The target is a flavin reductase like domain-containing protein.

Target sequence: MFQSLGAKTFILPTPVFLVGTYDHTGRPNIMTAAWGGICASQPPSIAVSIRKSRWTYNAILERKSFTINIPSRKLAAQSDFAGMHSGRDTDKFTALNLTPVPAEHVDAPGIAECPVIVELTLSHTLELGSHTQFIGEIMDVKVDSACMREDGLPDPALIDPLLFAPLVQEYWAISQFEARAFSAGHALTHSAVLG

Starting nanobody, numbered sequentially along the chain: DVQLVESGGGLVHPGGSLRLSCAASGRTSDDYYMGWFRQAPGKDREFVAAIRLKFGFTYYADSVQGRFTISRDNDKNSVYLQMNSLKPEDTAVYYCAAIPEERYPSNPSYADYWGRGTQVTVSS

Backbone model:
């Protein structure tokens, strides 16, 4: 038996992105966004939706550059704070005791305390009513070396990314490895054929 | 140790131009922003312009954007501030500063090094 919730912005999980920008004076800012994700492979691209009222909106349009920083679960309070306060009036790096890291390929700050920093150049914008969706081409992905596996790939368990649950307004974390993609389905191929 | 030496200040009429130079001695400085702050009598130092030496990204205060242009010559360890369309409000002592790139360039508290300053006077 299903219960209808109506037309709500509810899917699980959403990511938690800490979006890093400079303004035209070089002042760094952080803003939390959960309406986003990978949106293309070629060129590799991320979409993130941001309200026009946010300081970060103008910074992205002016500099054509931003970072997306993936917080671990330890940064839940900092992520919540950065989503509630305007960078217009607050130096959020100082307020949250976070360390800006100048990006290598784009004019934007990363966050040293985040295990993953993605450097992006703005490629497209799409107006969606309350939000503008910014599409950024990925110029680089940096992963904390402490979060790398021996095979040279990033380890999701060590990254321990913070997740968001819209509607219920909760932060969550990942649990554990479940299965290898593009492999686990092979167990079901024989059942489908015999059926 | 790094020493910063400014030059190019002087007296100019409103609407005129000046070019300030800042030469750095000592270290290879691509781990820094280099830039300019100014201080009028009785006022605090205020940010004017900066350049990130490694990549050449530039930053400007609202009051000078469109009129001033910062540039660099890494071979000479120098930065330059081209000041056009000067106004009496631009009258100040202009200081060169070096700020570590892990900070941001618009806060004078983050500067590791300062020059002695050069006077710019815009007078009708």
């Amino acid at each position: 038996m299903f219960q209808s919730l109506g037309a709500k912005t509810f899917i699980l999980p959403t990511p938690v992105f800490l979006v890093g920008t400079y303004d035209h004076t070089g002042r760094p800012n952080i803003m939390t966004a959960a309406w986003g994700g990978i949106c293309a492979s070629q060129p590799p691209s991320i979409a993130v939706s941001i309200r026009k009222s946010r300081w970060t909106y103008n910074a992205i349009l002016e500099r054509k550059s931003f970072t997306i920083n993936i917080p671990s679960r330890k940064l839940a309070a900092q992520s919540d704070f950065a989503g509630m306060h305007s960078g217009r009036d607050t130096d959020k790096f100082t307020a949250l005791n976070l360390t800006p890291v100048p990006a290598e390929h784009v004019d934007a700050p990363g966050i040293a305390e985040c295990p993953v920093i993605v450097e992006l150049t703005l490629s497209h914008t799409l107006e969606l009513g309350s939000h503008t969706q910014f599409i950024g081409e990925i110029m680089d992905v940096k992963v904390d070396s402490a979060c790398m596996r021996e095979d040279g790939l990033p380890d999701p368990a060590l990254i321990d990314p913070l997740l968001f649950a819209p509607l219920v307004q909760e932060y969550w974390a990942i649990s554990q490895f479940e299965a290898r993609a593009f492999s686990a389905g092979h167990a079901l191929t024989h059942s489908a054929v015999l059926g | 140790d790094v020493q910063l030496v400014e030059s190019g200040g002087g007296l100019v009429h409103p609407g005129g131009s000046l070019r300030l130079s800042c030469a750095a001695s000592g270290r290879t400085s691509d781990d820094y922003y280099m830039g300019w702050f100014r201080q009028a009598p009785g006022k605090d130092r205020e940010f004017v312009a900066a350049i990130r030496l490694k990549f050449g990204f530039t930053y400007y205060a609202d009051s000078v954007q469109g009129r001033f242009t910062i540039s660099r010559d890494n071979d000479k360890n120098s930065v330059y501030l081209q000041m056009n369309s000067l106004k009496p409000e631009d009258t100040a002592v202009y200081y060169c500063a070096a700020i570590p790139e892990e900070r941001y360039p618009s806060n004078p508290s983050y500067a590791d090094y300062w020059g002695r300053g050069t006077q710019v006077t815009v007078s009708s």

Every structure and every effect on binding described here is a computer prediction, not a measurement.

Q: The starting nanobody cannot be placed reliably on the target, so F55 in its CDR2 has no known partners. What does F55L do?

A: It is predicted to be very helpful, and this design becomes the template, the best so far and the base for further mutations. The nanobody now settles into place, with L55 grazing the target's A103, E104 and H105. Such light contact does not explain the gain, though leucine may fit beside this loop more easily than a rigid ring.

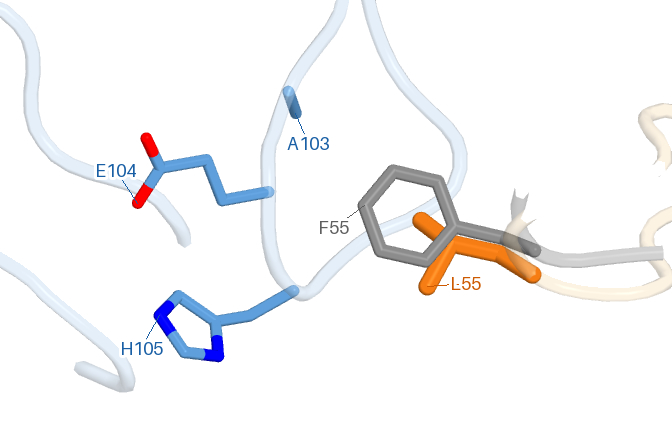
F55L beside target A103, E104 and H105, with the old side chain in gray, the new one in orange and target residues in blue. Throughout, dashed lines are the polar contacts of just the one model drawn; only those that persist from model to model count as bonds in the text.

Q: The binder's Y33 brushes target Y22, and F57 rests on target V106 and D107. Its Y59 lies against target H24, T25, G26, R63 and D107, hydrogen bonding to the last. How does Y33N/F57Y/Y59R fare?

A: The combination is predicted to be very harmful, and the template stands. No reliable placement remains. Replacing the well-connected Y59 ring with a positive charge near target R63 is a plausible cause, but the mutations cannot be separated.

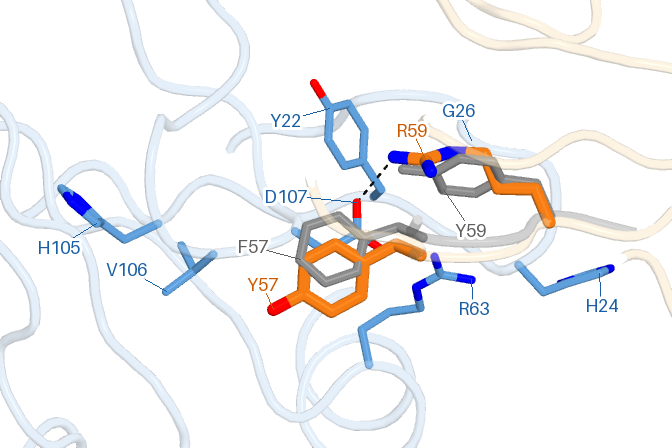
Y59R and F57Y with target Y22, H24, R63, V106 and D107.

Q: In CDR3, E102 just reaches target P100 and S106 just reaches target T25. What comes of E102S/S106T?

A: Great harm is predicted, with the binding position now uncertain, so neither is kept. The old contacts are too faint to explain this. Threonine's branched side chain might disturb the loop's shape.

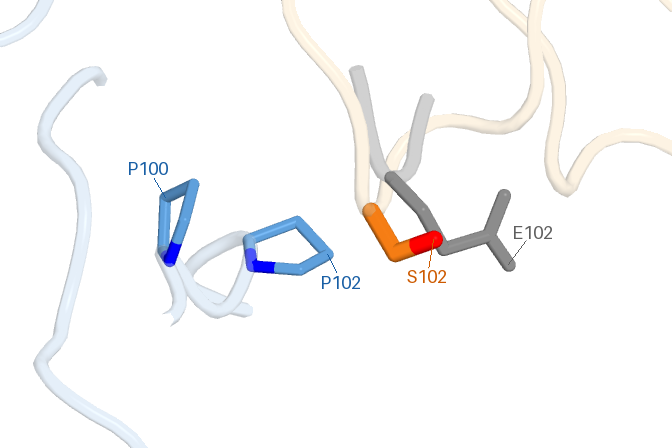
E102S near target P100 and P102.

Q: The binder's L55 skims target A103 to H105, while Y59 spans target H24 to G26, R63 and D107. What about L55R/Y59R?

A: This pair is predicted to be very harmful and is dropped. Again no dependable complex emerges. Arginine could in principle pair with target E104 or D107, but at binder position 59 it may be a poor substitute for a flat, neutral ring.

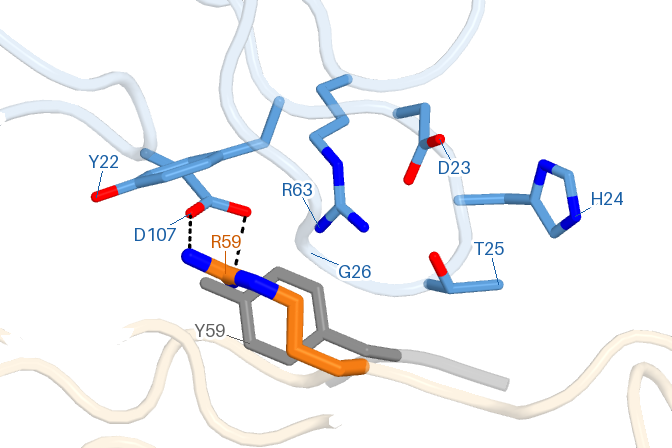
Y59R among target Y22 to G26, R63 and D107.

Q: The binder's E102 sits lightly by target P100, and its P105 presses on target G26. What does E102G/P105V bring?

A: These mutations are predicted to be helpful, and both enter the template. G102 grazes target P100 and P102, and V105 grazes target T25 and G26. The binder's Y104 leaves target R27 to contact and hydrogen bond with D91. Binder Q65 gains target H24, while F47 loses target T25. Adding glycine and removing proline both loosen a backbone, which may let CDR3 seat Y104 better.

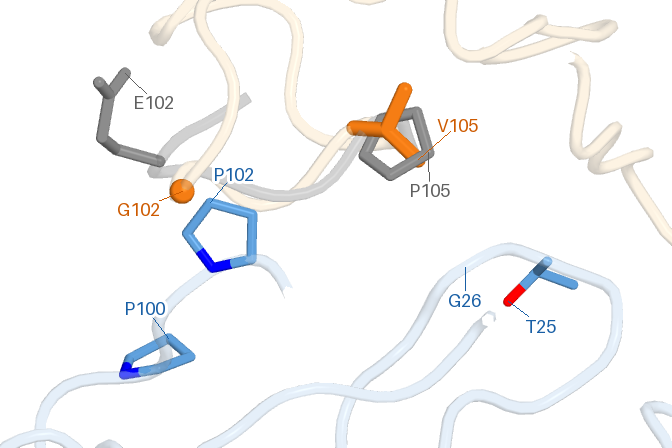
P105V and E102G with target T25, G26, P100 and P102.

Q: The binder's E101 leans on target P102, while L55 and V105 lightly meet target A103 to H105 and T25 to G26, respectively. How does L55G/E101P/V105L do?

A: It is predicted to be very harmful, so the template is unchanged. The nanobody has no trustworthy position. Proline may constrain CDR3, or glycine may leave CDR2 too loose.

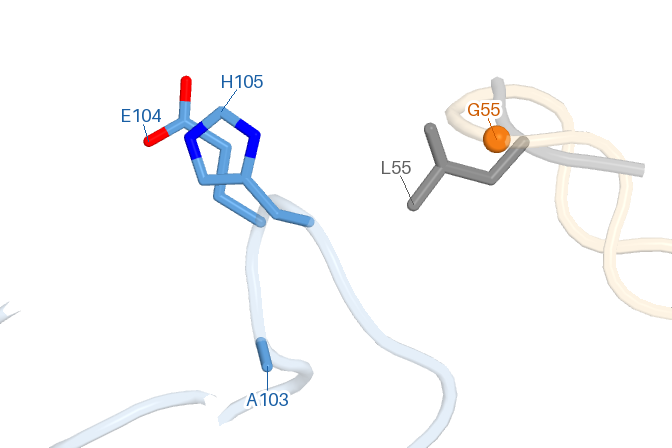
L55G beside target A103, E104 and H105.

Q: The binder's F57 covers target V106 and D107, and V105 brushes target T25 and G26. What follows from F57R/V105H?

A: The change is predicted to be highly harmful and is set aside. With no credible complex, the cause is uncertain. Arginine might complement target D107, but probably covers nonpolar V106 less well than phenylalanine.

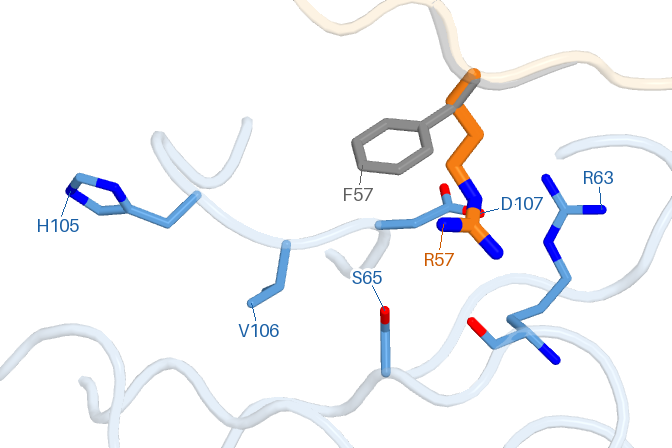
F57R, overlaid on the earlier design's pose, near target R63, V106 and D107.

Q: The binder's Y59 nestles against target H24 to G26 and R63 and hydrogen bonds to D107, while S106 skims target T25. What is the effect of Y59K/S106I?

A: A very harmful one is predicted, and neither mutation stays. The placement becomes unreliable. Lysine lacks tyrosine's broad face, and isoleucine may crowd a spot suited to small serine.

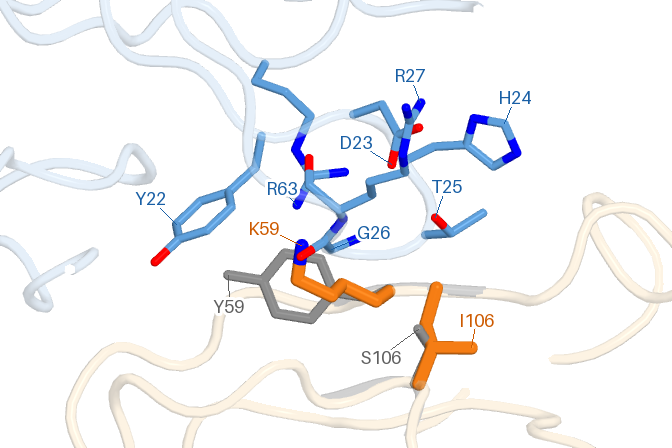
Y59K and S106I, overlaid on the earlier design's pose, with target Y22 to R27 and R63.

Q: The binder's F57 rests on target V106 and D107, and G102 grazes target P100 and P102. Its Y104 contacts target P28, D91 and P100, with a hydrogen bond to D91. What about F57R/G102L/Y104F?

A: Together they are predicted to be very harmful, leaving the template in place. No convincing arrangement is found. Phenylalanine lacks tyrosine's hydrogen-bonding hydroxyl, and leucine removes glycine's freedom. However, F57R also appeared in an earlier unplaced design and could be responsible.

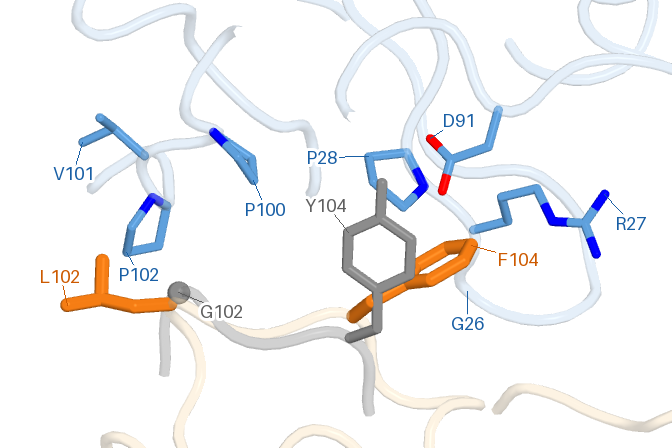
Y104F and G102L with target P28, D91, P100 and P102.

Q: The binder's Y59 lies along target H24 to G26 and R63, hydrogen bonding to D107. What does Y59H do alone?

A: It is predicted to be very harmful, and tyrosine stays. Yet H59 contacts target Y22 and H24 to G26, and hydrogen bonds to D107 and the backbone of D23, H24 and G26. Binder Y33, F47 and R103 also gain contacts. Lost are position 59's contact with target R63, Q65's with target H24, and Y104's bond to target D91. The contacts do not readily explain so large a drop, but tyrosine's size and reach may matter more than extra hydrogen bonds.

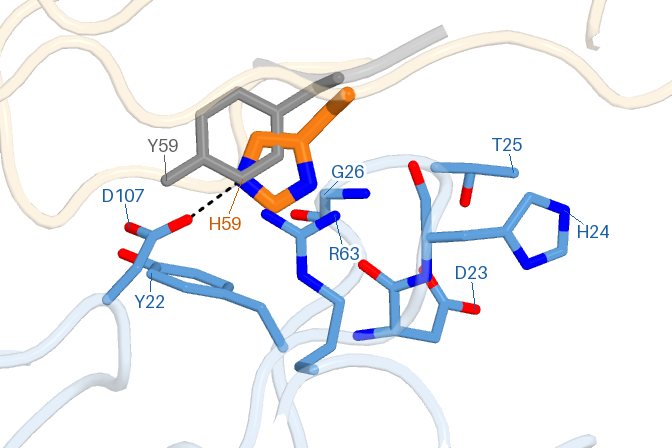
Y59H among target Y22 to G26, R63 and D107.

Q: The binder's D31 and Y32 in CDR1 and I99 in CDR3 make no lasting target contact. How does D31T/Y32M/I99L fare?

A: The set is predicted to be helpful and joins the template. T31 now rests on target P102, as does Y33, while M32 and L99 make no lasting contact. Binder F47 regains target T25, and Y59 reaches target Y22. In exchange, Q65 loses target H24, E101 loses target P102, and Y104 loses its bond to target D91. Neutral threonine plausibly suits a proline surface better than aspartate, though the other mutations could contribute by reshaping the loops.

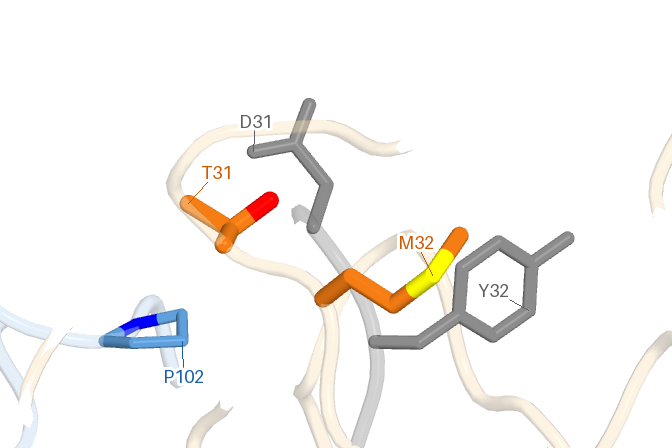
D31T and Y32M near target P102.

Q: The binder's T31 sits on target P102, L55 brushes target E104, and G102 brushes target Y22 and P102. What results from T31R/L55R/G102K?

A: These are predicted to be very harmful, and none is retained. R55 contacts target H105 and hydrogen bonds to the backbone of E104 and H105. K102 grazes target P100 and P102, while Y104 regains target D91 and Q65 regains target H24. But R31 and Y33 lose target P102, and R103 loses target T99. Uncovering that proline may cost more than the new bonds repay.

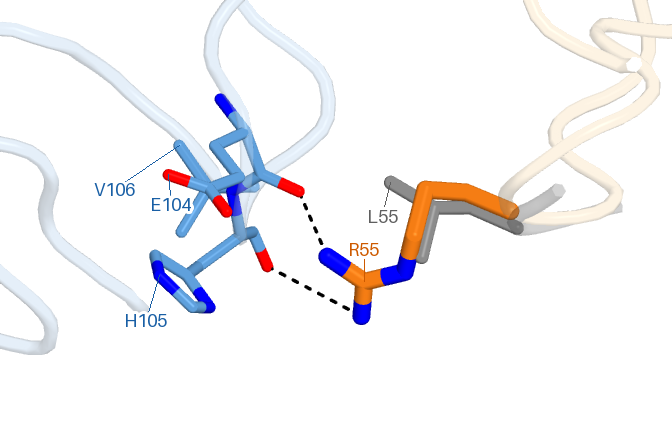
L55R beside target E104, H105 and V106.

Q: The binder's F57 lies on target V106 and D107. Its Y104 contacts target P28 and P100 and now hydrogen bonds to T94. What does F57Y/Y104D do?

A: It is predicted to be harmful, so the template holds. Y57 keeps the same partners, whereas D104 retains only target P28 and brings a negative charge close to target D91. Binder M32 gains target P102, but Y59 loses target Y22 and R103 loses target T99. Charge repulsion and the missing ring make Y104D the likelier cause.

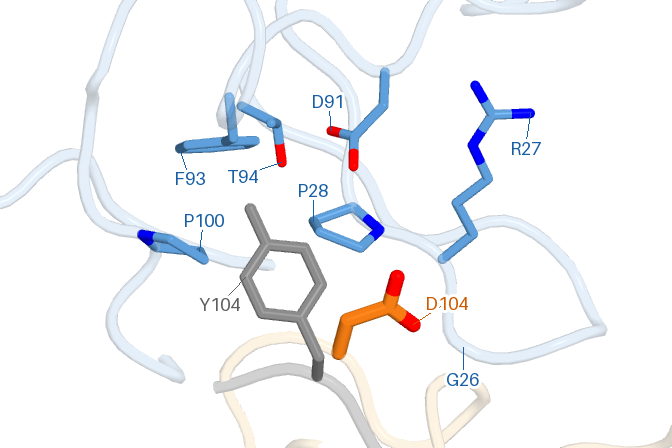
Y104D with target P28, D91, T94 and P100.

Q: The binder's Y33 rests on target P102, and R52 hydrogen bonds to the backbone of target A103. What about Y33R/R52L?

A: The pair is predicted to be very harmful and is not adopted. The nanobody can no longer be positioned reliably. Leucine's side chain cannot make that hydrogen bond, and arginine probably suits proline less well than an aromatic ring.

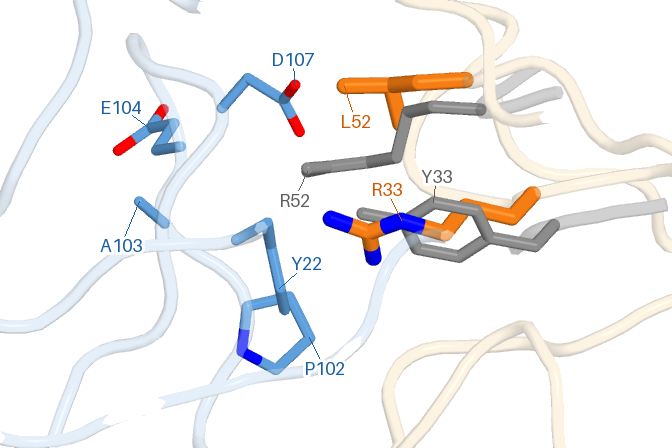
Y33R and R52L with target Y22, P102, A103 and D107.

Q: The binder's F57 covers target V106 and D107, and R103 lies against target T99. Its Y59 contacts target Y22, H24 to G26, R63 and D107, keeping the D107 hydrogen bond. How does F57L/Y59W/R103D fare?

A: The prediction is very harmful, and the template remains. No well-defined complex forms. Tryptophan may be too bulky, leucine may cover too little, or reversing a CDR3 charge may unsettle the loop.

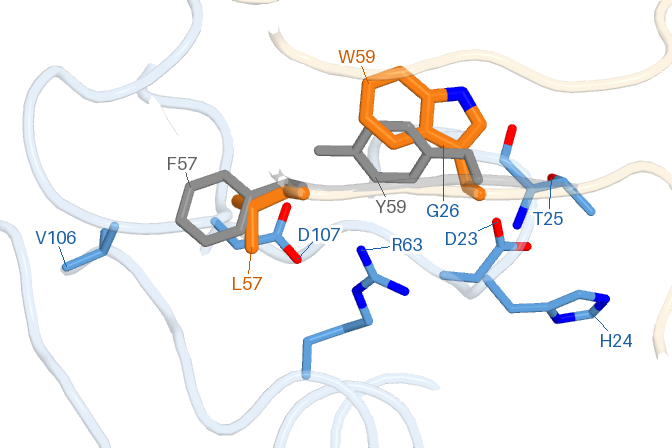
Y59W and F57L, overlaid on the earlier design's pose, with target D23 to G26, R63, V106 and D107.

The best design overall carries D31T/Y32M/F55L/I99L/E102G/P105V. It has a confidently modelled interface and is predicted to bind far better than the start.

Final sequence: DVQLVESGGGLVHPGGSLRLSCAASGRTSDTMYMGWFRQAPGKDREFVAAIRLKLGFTYYADSVQGRFTISRDNDKNSVYLQMNSLKPEDTAVYYCAALPEGRYVSNPSYADYWGRGTQVTVSS

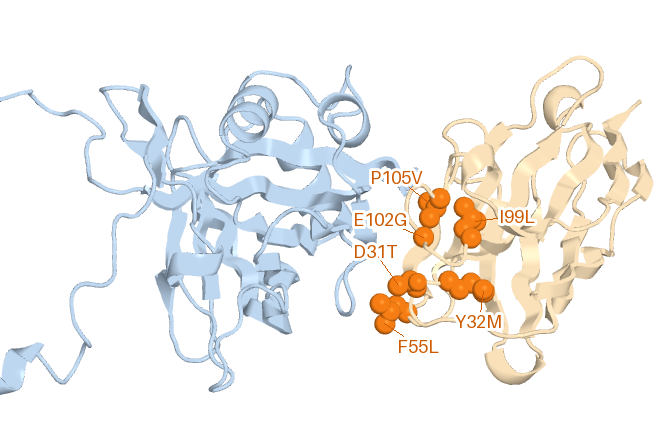
The final complex, with the target in pale blue, the binder in pale orange and side chains that differ from the start as orange spheres.

For this target, the predictions favor aromatic rings supported by hydrogen bonds. The clearest preference is binder Y59, lying along the target's Y22 to G26 stretch and bonding to D107. Binder F57 covers target V106, Y104 spans target P28 and P100 and bonds to T94, and Y33 joins small, neutral T31 on target P102. Around these, binder R52 bonds to the target's A103 backbone, T58 to R63, and Y60 and D62 to H24. Binder F47, R103 and V105 rest on target T25, T99 and G26, respectively.

The predictions also favor leucine over phenylalanine at binder position 55, and G102 together with V105 in CDR3. They argue against replacing Y59, placing an acid near target D91, or putting long positive side chains at binder positions 31, 33, 55, 57 or 102. Only F55L and Y59H were tested alone, so the other preferences are less certain.